# Mutating a minibinder against a Jonesia anti-sigma-factor antagonist

The binder covers a patch of helices and loops on an anti-sigma-factor antagonist from Jonesia, a surface where hydrophobic side chains lie among acidic and small polar ones.

Target sequence: MTQTHKLNSLSSCDEVSYHMHGRQAVIVLRGEIDIDIQSCFARVAEMLHPHTDDIVVDAEGVEFIDSSGIAVLGQIAHNHPGRVTLLNAPPTMLFILEVTQLIDVIRLESGHLTKYLDSAVPTHAE

Starting design, a minibinder of 64 residues: SPYILGKIKERVEMFEPSMNEAQKADVQAIVDDVIETTPDPKLMHRQAFIRIVEYLQREKAAAQ

Computed backbone of the complex, before any changes:
């Protein structure tokens, strides 16, 4: 047994969960995404590298995010150009993305996560 | 501690592309105040980040 994927839903870090739905990786962020959870978030980001075509990051539950969380998000966007959608980002998070220029490389959307589980979403219609 | 100060510096540096020299000085004053008035290192990081973001939001609004 070299790897267990059930840890991606049951990690020691409740703030970051990882789910695979077809070709999409879905990362759900909630609570406070800070330096204390950076390694957990970074470990989830590393799981994306070899096998992921499209990434949805759901930020509806984010109460706080600092430079550590933004840096991991930036690394994901850099490693998967044109493939990252950030869903339901709070206003403060949107501002941080703007001033750090990450808004230029991440697609921003609103809506229920289930929209991305059951549809063939056109990439340029949004 | 050097670790805590390093993390606060990282937060300031993340925002440097959006700041002129006067704004950098204002942000440094914010950081200095947070360090002086916030005893818990984790709250210190959080308060510095929050106040820097709020400051930059006000600066962007004022520049319109």

All structures and effects described here are computed predictions, untested by experiment. Each trial makes one mutation in the binder and compares the result with the best design so far.

## Trial 1: L56Y

L56, on binder helix 3, rests against target F95. Is L56Y likely to harm binding?

Yes, it is predicted to be harmful, so leucine stays. The variant has no reliable modelled pose; tyrosine may be too bulky here.

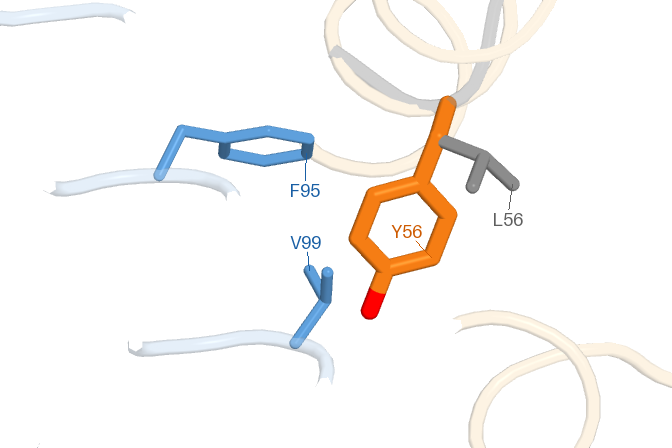
L56Y overlaid on the earlier design's pose, with the old side chain gray, the new one orange, and target F95 and V99 blue. Throughout, dashed lines are the polar contacts of just the one model drawn; some don't hold up in repeat predictions, and the text doesn't count them.

## Trial 2: F15L

F15, on binder helix 1, touches target V99. Does F15L gain or lose affinity?

It loses predicted affinity and is dropped. Its placement on the target is uncertain, but leucine may fill less space than the site needs.

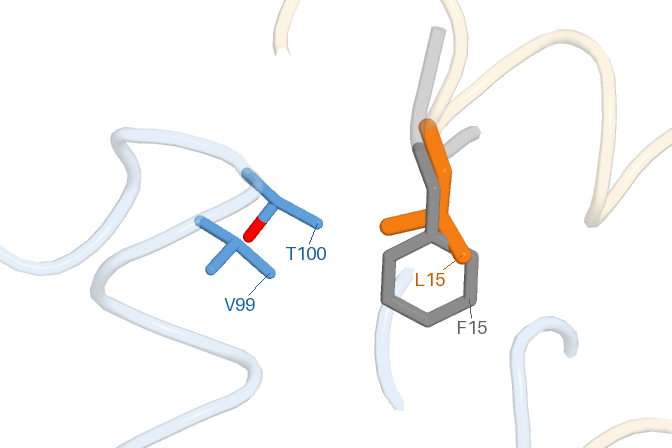
F15L overlaid on the earlier pose, with target V99 and T100.

## Trial 3: I50M

I50, on binder helix 3, leans on target F64. What happens to binding with I50M?

Predicted binding weakens, and isoleucine stays. No dependable pose emerges; perhaps flexible methionine supports the target's ring less well than a branched side chain does.

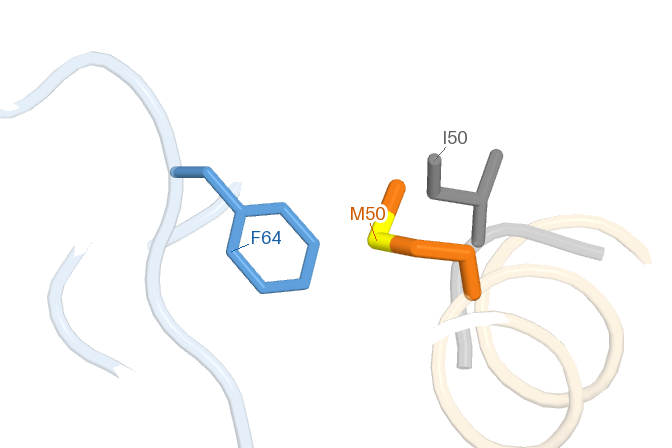
I50M beside target F64.

## Trial 4: F49H

F49, on binder helix 3, contacts target F64, I65, D66 and I96. Is F49H likely to hurt binding?

No, it is predicted to help, and it is carried forward. Histidine keeps these contacts except I65, and it also touches target S67 and hydrogen bonds to its backbone. A polar ring probably suits this partly polar spot.

Elsewhere, binder M14 reaches target A71, while binder R11 trades its salt bridge with target D66 for a hydrogen bond to Q38 and contact with S68.

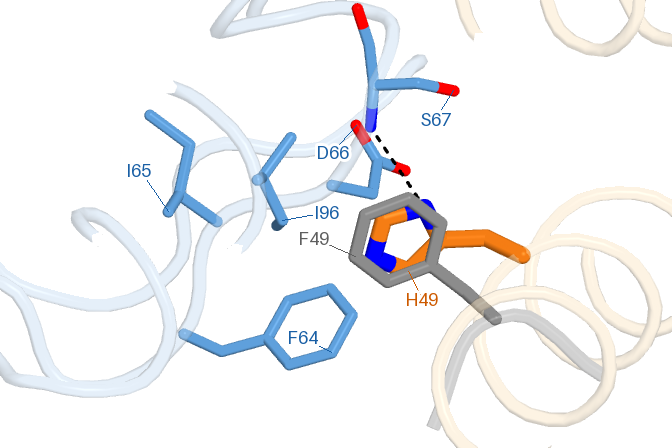
F49H among target F64, I65, D66, S67 and I96.

## Trial 5: H45Y

H45, on binder helix 3, lies against target I35. Does H45Y raise or lower affinity?

Neither; predicted affinity is conserved, and histidine stays. Tyrosine adds contacts with target D66 and S68, plus hydrogen bonds to S67 and the S68 backbone. However, binder R11 lets go of target Q38 and S68, which may cancel the gain.

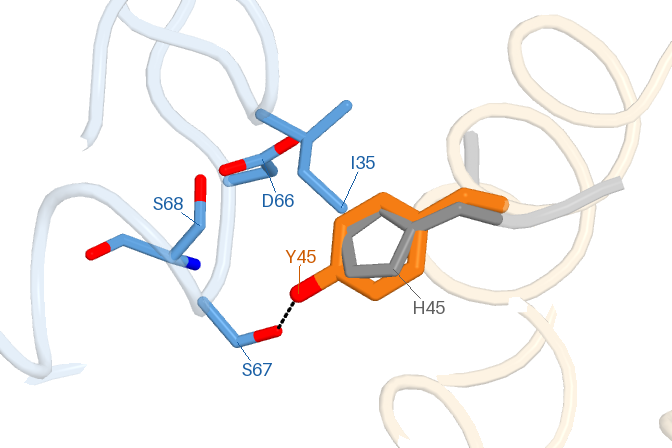
H45Y with target I35, D66, S67 and S68.

## Trial 6: P17V

P17, on binder helix 1, only grazes target Q101. What happens if we go with P17V?

Predicted binding improves greatly, and P17V joins F49H in the best design so far. Valine settles against target T100 and Q101, and its backbone hydrogen bonds to Q101. Both the added contact and the removal of a helix-straining proline plausibly contribute.

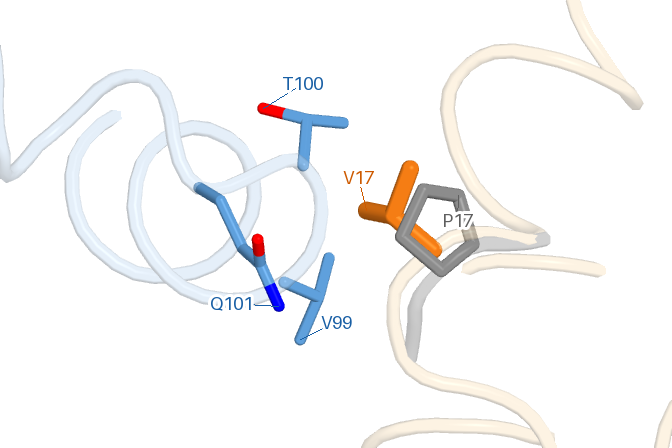
P17V near target V99, T100 and Q101.

## Trial 7: M14L

M14, on binder helix 1, meets target I70, A71 and T100. Is M14L likely to be harmful?

Yes, modelled binding is weaker, so methionine stays. Leucine keeps target I70 and T100 but touches S67 instead of A71. Its shorter, branched shape may fit less well in this particular design.

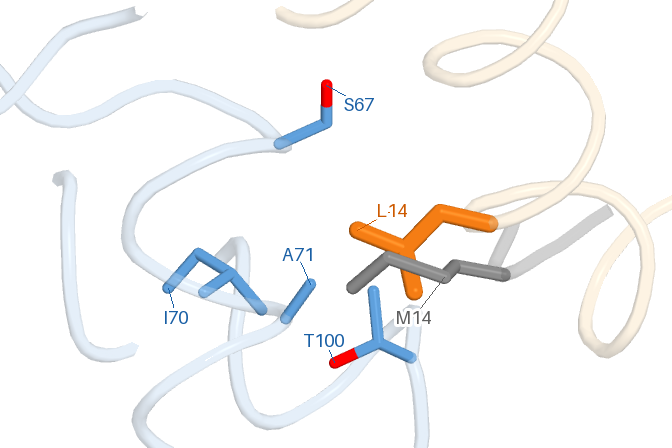
M14L among target S67, I70, A71 and T100.

## Trial 8: R46K

R46, on binder helix 3, forms salt bridges with target E32 and D34 and lies against F64. Does R46K gain or lose affinity?

It is predicted to lose affinity and is set aside. Lysine holds target E32 and F64 but misses D34, and binder K60 loses contact with target F95. Arginine's broad charged group seems better able to span both acids.

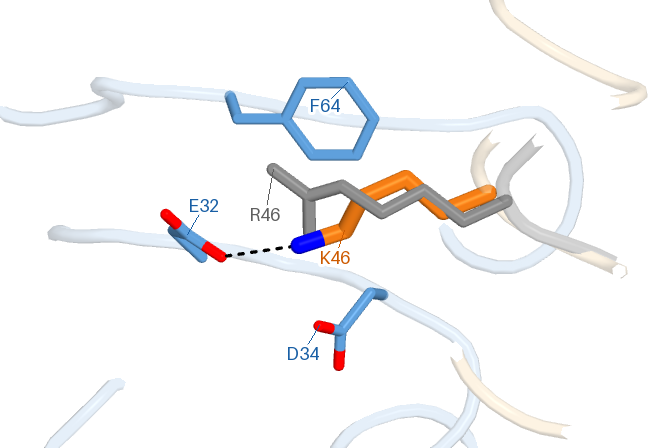
R46K with target E32, D34 and F64.

## Trial 9: R46M

Binder R46 thus still pairs with target E32 and D34 beside F64. What does R46M do to binding?

Predicted binding becomes far weaker, and arginine stays. The variant cannot be placed with confidence. Uncharged methionine can form neither salt bridge, which probably explains why it costs more than lysine.

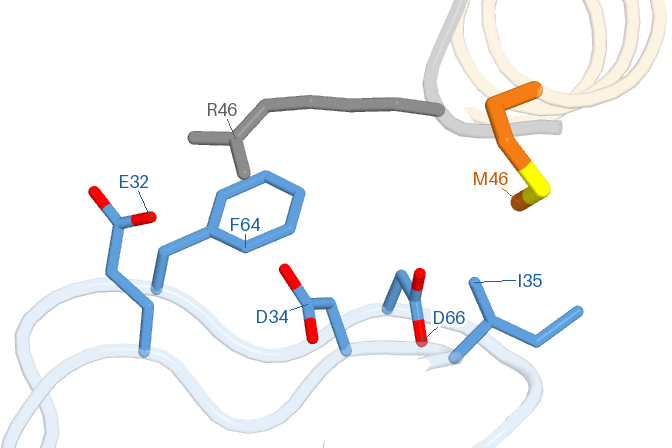
R46M overlaid on the earlier pose, with target E32, D34, I35, F64 and D66.

## Trial 10: Q57M

Q57, on binder helix 3, touches target F95. Is Q57M likely to damage binding?

Yes, the predicted harm is large, and glutamine stays. Methionine keeps target F95 and adds T92, so the contacts do not explain the loss.

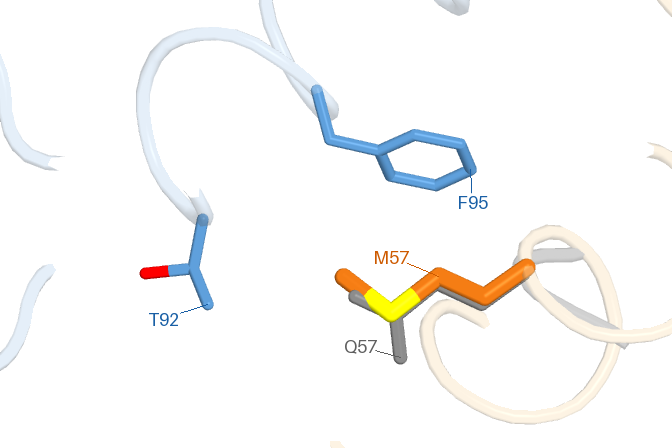
Q57M beside target T92 and F95.

## Trial 11: R11M

R11, on binder helix 1, now touches target S67 and S68 and hydrogen bonds to the S67 backbone. Does affinity rise or fall with R11M?

Predicted affinity rises sharply, and R11M is kept alongside F49H and P17V. Methionine touches only target S67, which binder F15 and H49 stop packing against, and binder K7 gains a hydrogen bond to target Q38. With its original salt bridge already gone, arginine may be costly to bury here, a cost that a neutral side chain avoids.

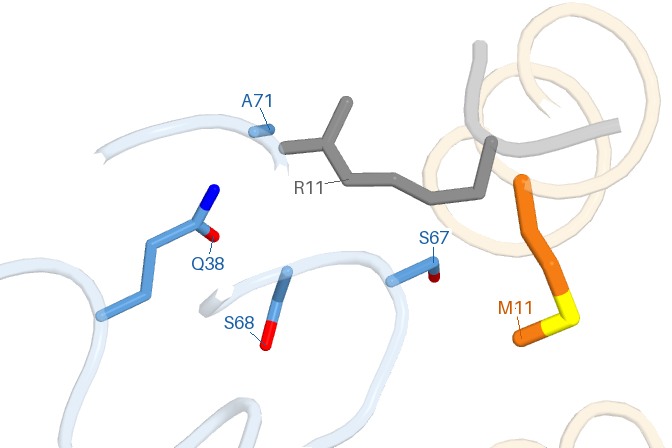
R11M with target Q38, S67, S68 and A71.

## Trial 12: F15V

Binder F15 now covers target I96, V99 and T100. How does binding respond to F15V?

It is predicted to weaken, so phenylalanine stays. Valine only brushes target V99 and T100 and seems too short to cover this patch.

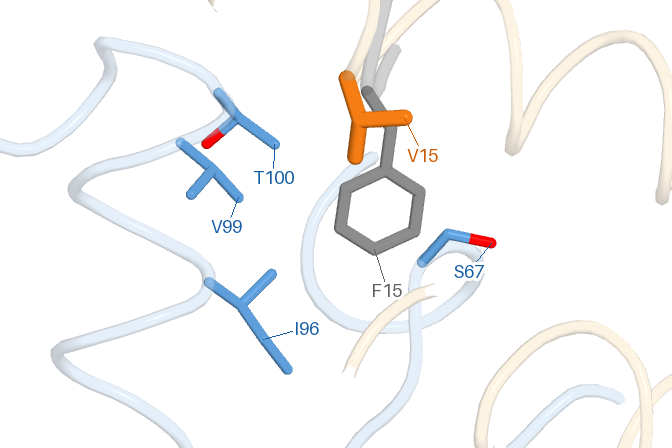
F15V near target S67, I96, V99 and T100.

## Trial 13: R46F

Binder R46 still bridges target E32 and D34 and contacts F64. Is R46F likely to harm binding?

Yes, computed binding is far weaker, and the mutation is dropped. There is no trustworthy pose, but an aromatic ring apparently cannot make up for the salt bridges.

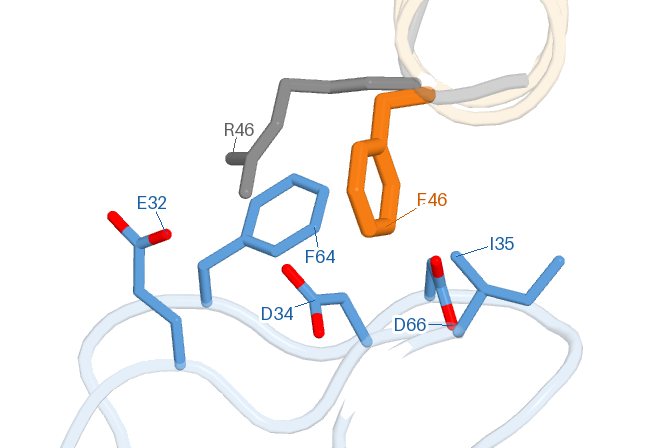
R46F overlaid on the earlier pose, with target E32, D34, I35, F64 and D66.

## Trial 14: K60N

K60, on binder helix 3, touches target F95 and forms a salt bridge with E98. Does K60N gain or lose affinity?

Neither; expected affinity is about the same, and lysine stays. Asparagine keeps the contact with target F95 but not the salt bridge, suggesting that this charge pair contributes little.

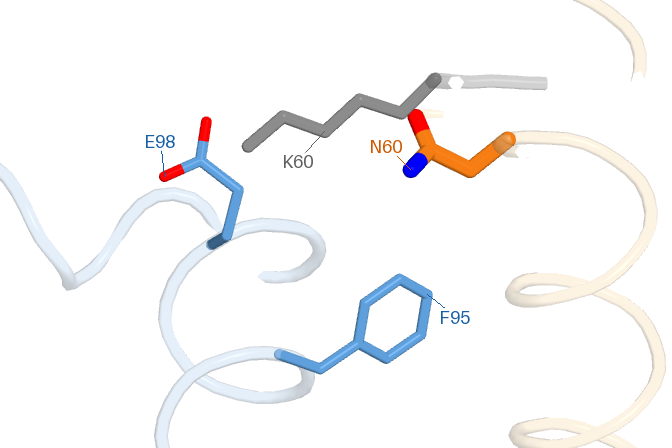
K60N beside target F95 and E98.

## Trial 15: M14L

With M11 now in the binder, M14 contacts target S67, I70, A71 and T100. What happens with M14L in this setting?

Predicted binding is roughly unchanged, and methionine stays. Leucine touches target S67, I70 and T100 just as in trial 7, so its contacts do not explain the different outcome. The designs differ only by R11M, which suggests that this neighbour affects what position 14 tolerates.

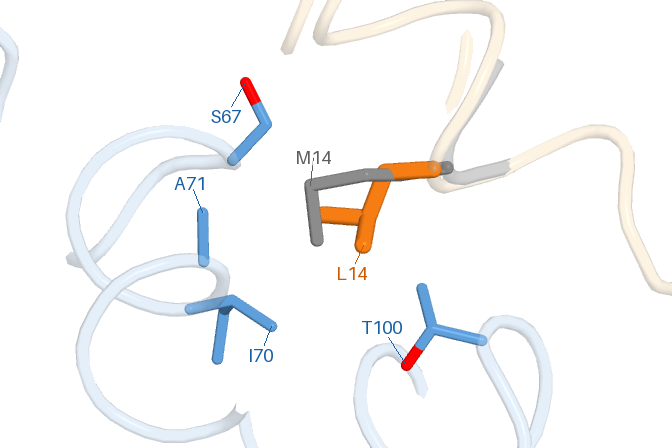
M14L with target S67, I70, A71 and T100.

## Trial 16: I4F

I4, on binder helix 1, scarcely reaches target I35. Is I4F likely to be harmful?

No, it is predicted to be neutral, and isoleucine stays. The ring makes fuller contact with target I35, but binder H45 loses its hydrogen bond to target D66, possibly offsetting the benefit.

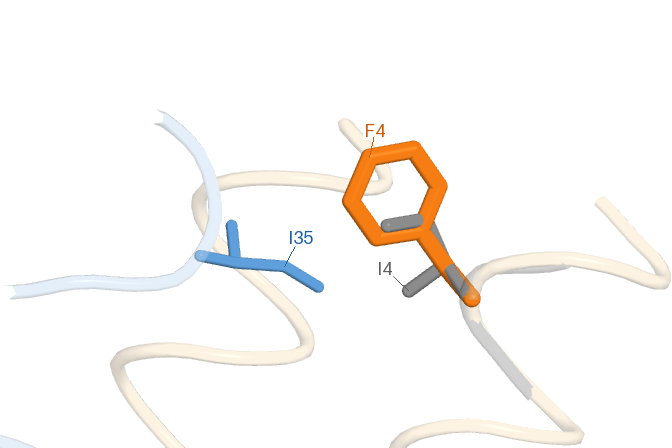
I4F beside target I35.

## Trial 17: F15E

Binder F15 sits against target I96, V99 and T100. Does F15E raise or lower affinity?

It lowers predicted affinity and is not kept. Glutamate contacts only target V99, and its charge is probably a poor match for this largely hydrophobic patch.

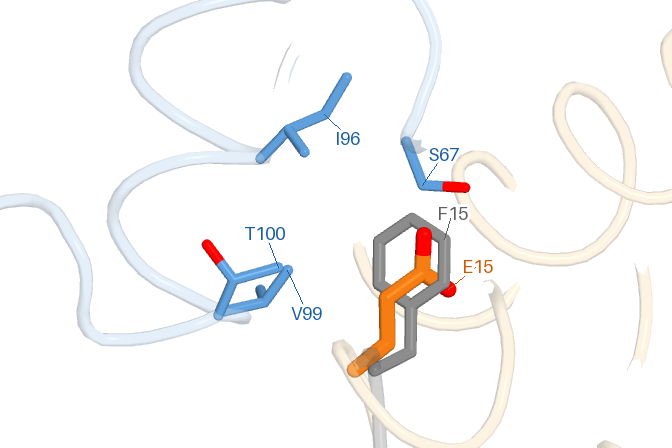
F15E near target S67, I96, V99 and T100.

## The design with F49H, P17V and R11M

The best design overall carries these three mutations. It has a confidently modelled interface and is predicted to bind far better than the starting design.

Final sequence: SPYILGKIKEMVEMFEVSMNEAQKADVQAIVDDVIETTPDPKLMHRQAHIRIVEYLQREKAAAQ

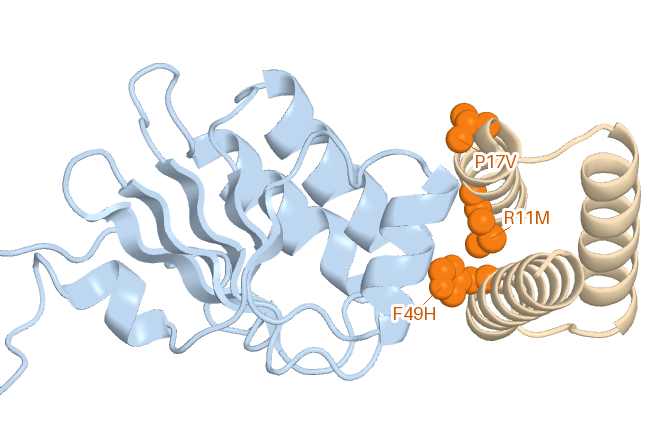
The whole final complex, with the target pale blue, the binder pale orange, and the side chains changed by F49H, P17V and R11M as orange spheres.

## What does this target want from a binder?

At the target's acidic loop, the predictions favor arginine at binder position 46, spanning E32 and D34. Lysine falls short, and the uncharged replacements tried fare far worse. By contrast, the salt bridge from binder K60 to target E98 appears dispensable.

Around target D66 and S67, they favor a hydrogen-bonding histidine at binder position 49 and, with that in place, neutral methionine over arginine at 11. Along the target stretch from I96 to Q101, they favor a large hydrophobic ring at binder position 15, rather than a smaller or charged side chain, and valine over proline at 17. Methionine is the safer choice at binder position 14, against target I70 and T100, as leucine matches it only after R11M.

Against target F64 and F95, the predictions favor keeping binder I50, L56 and Q57, and avoiding methionine at 50 or 57 and tyrosine at 56. Extra contact alone is a poor guide: larger aromatic side chains at binder positions 4 and 45 touch more of the target, yet come with lost hydrogen bonds elsewhere and no predicted gain.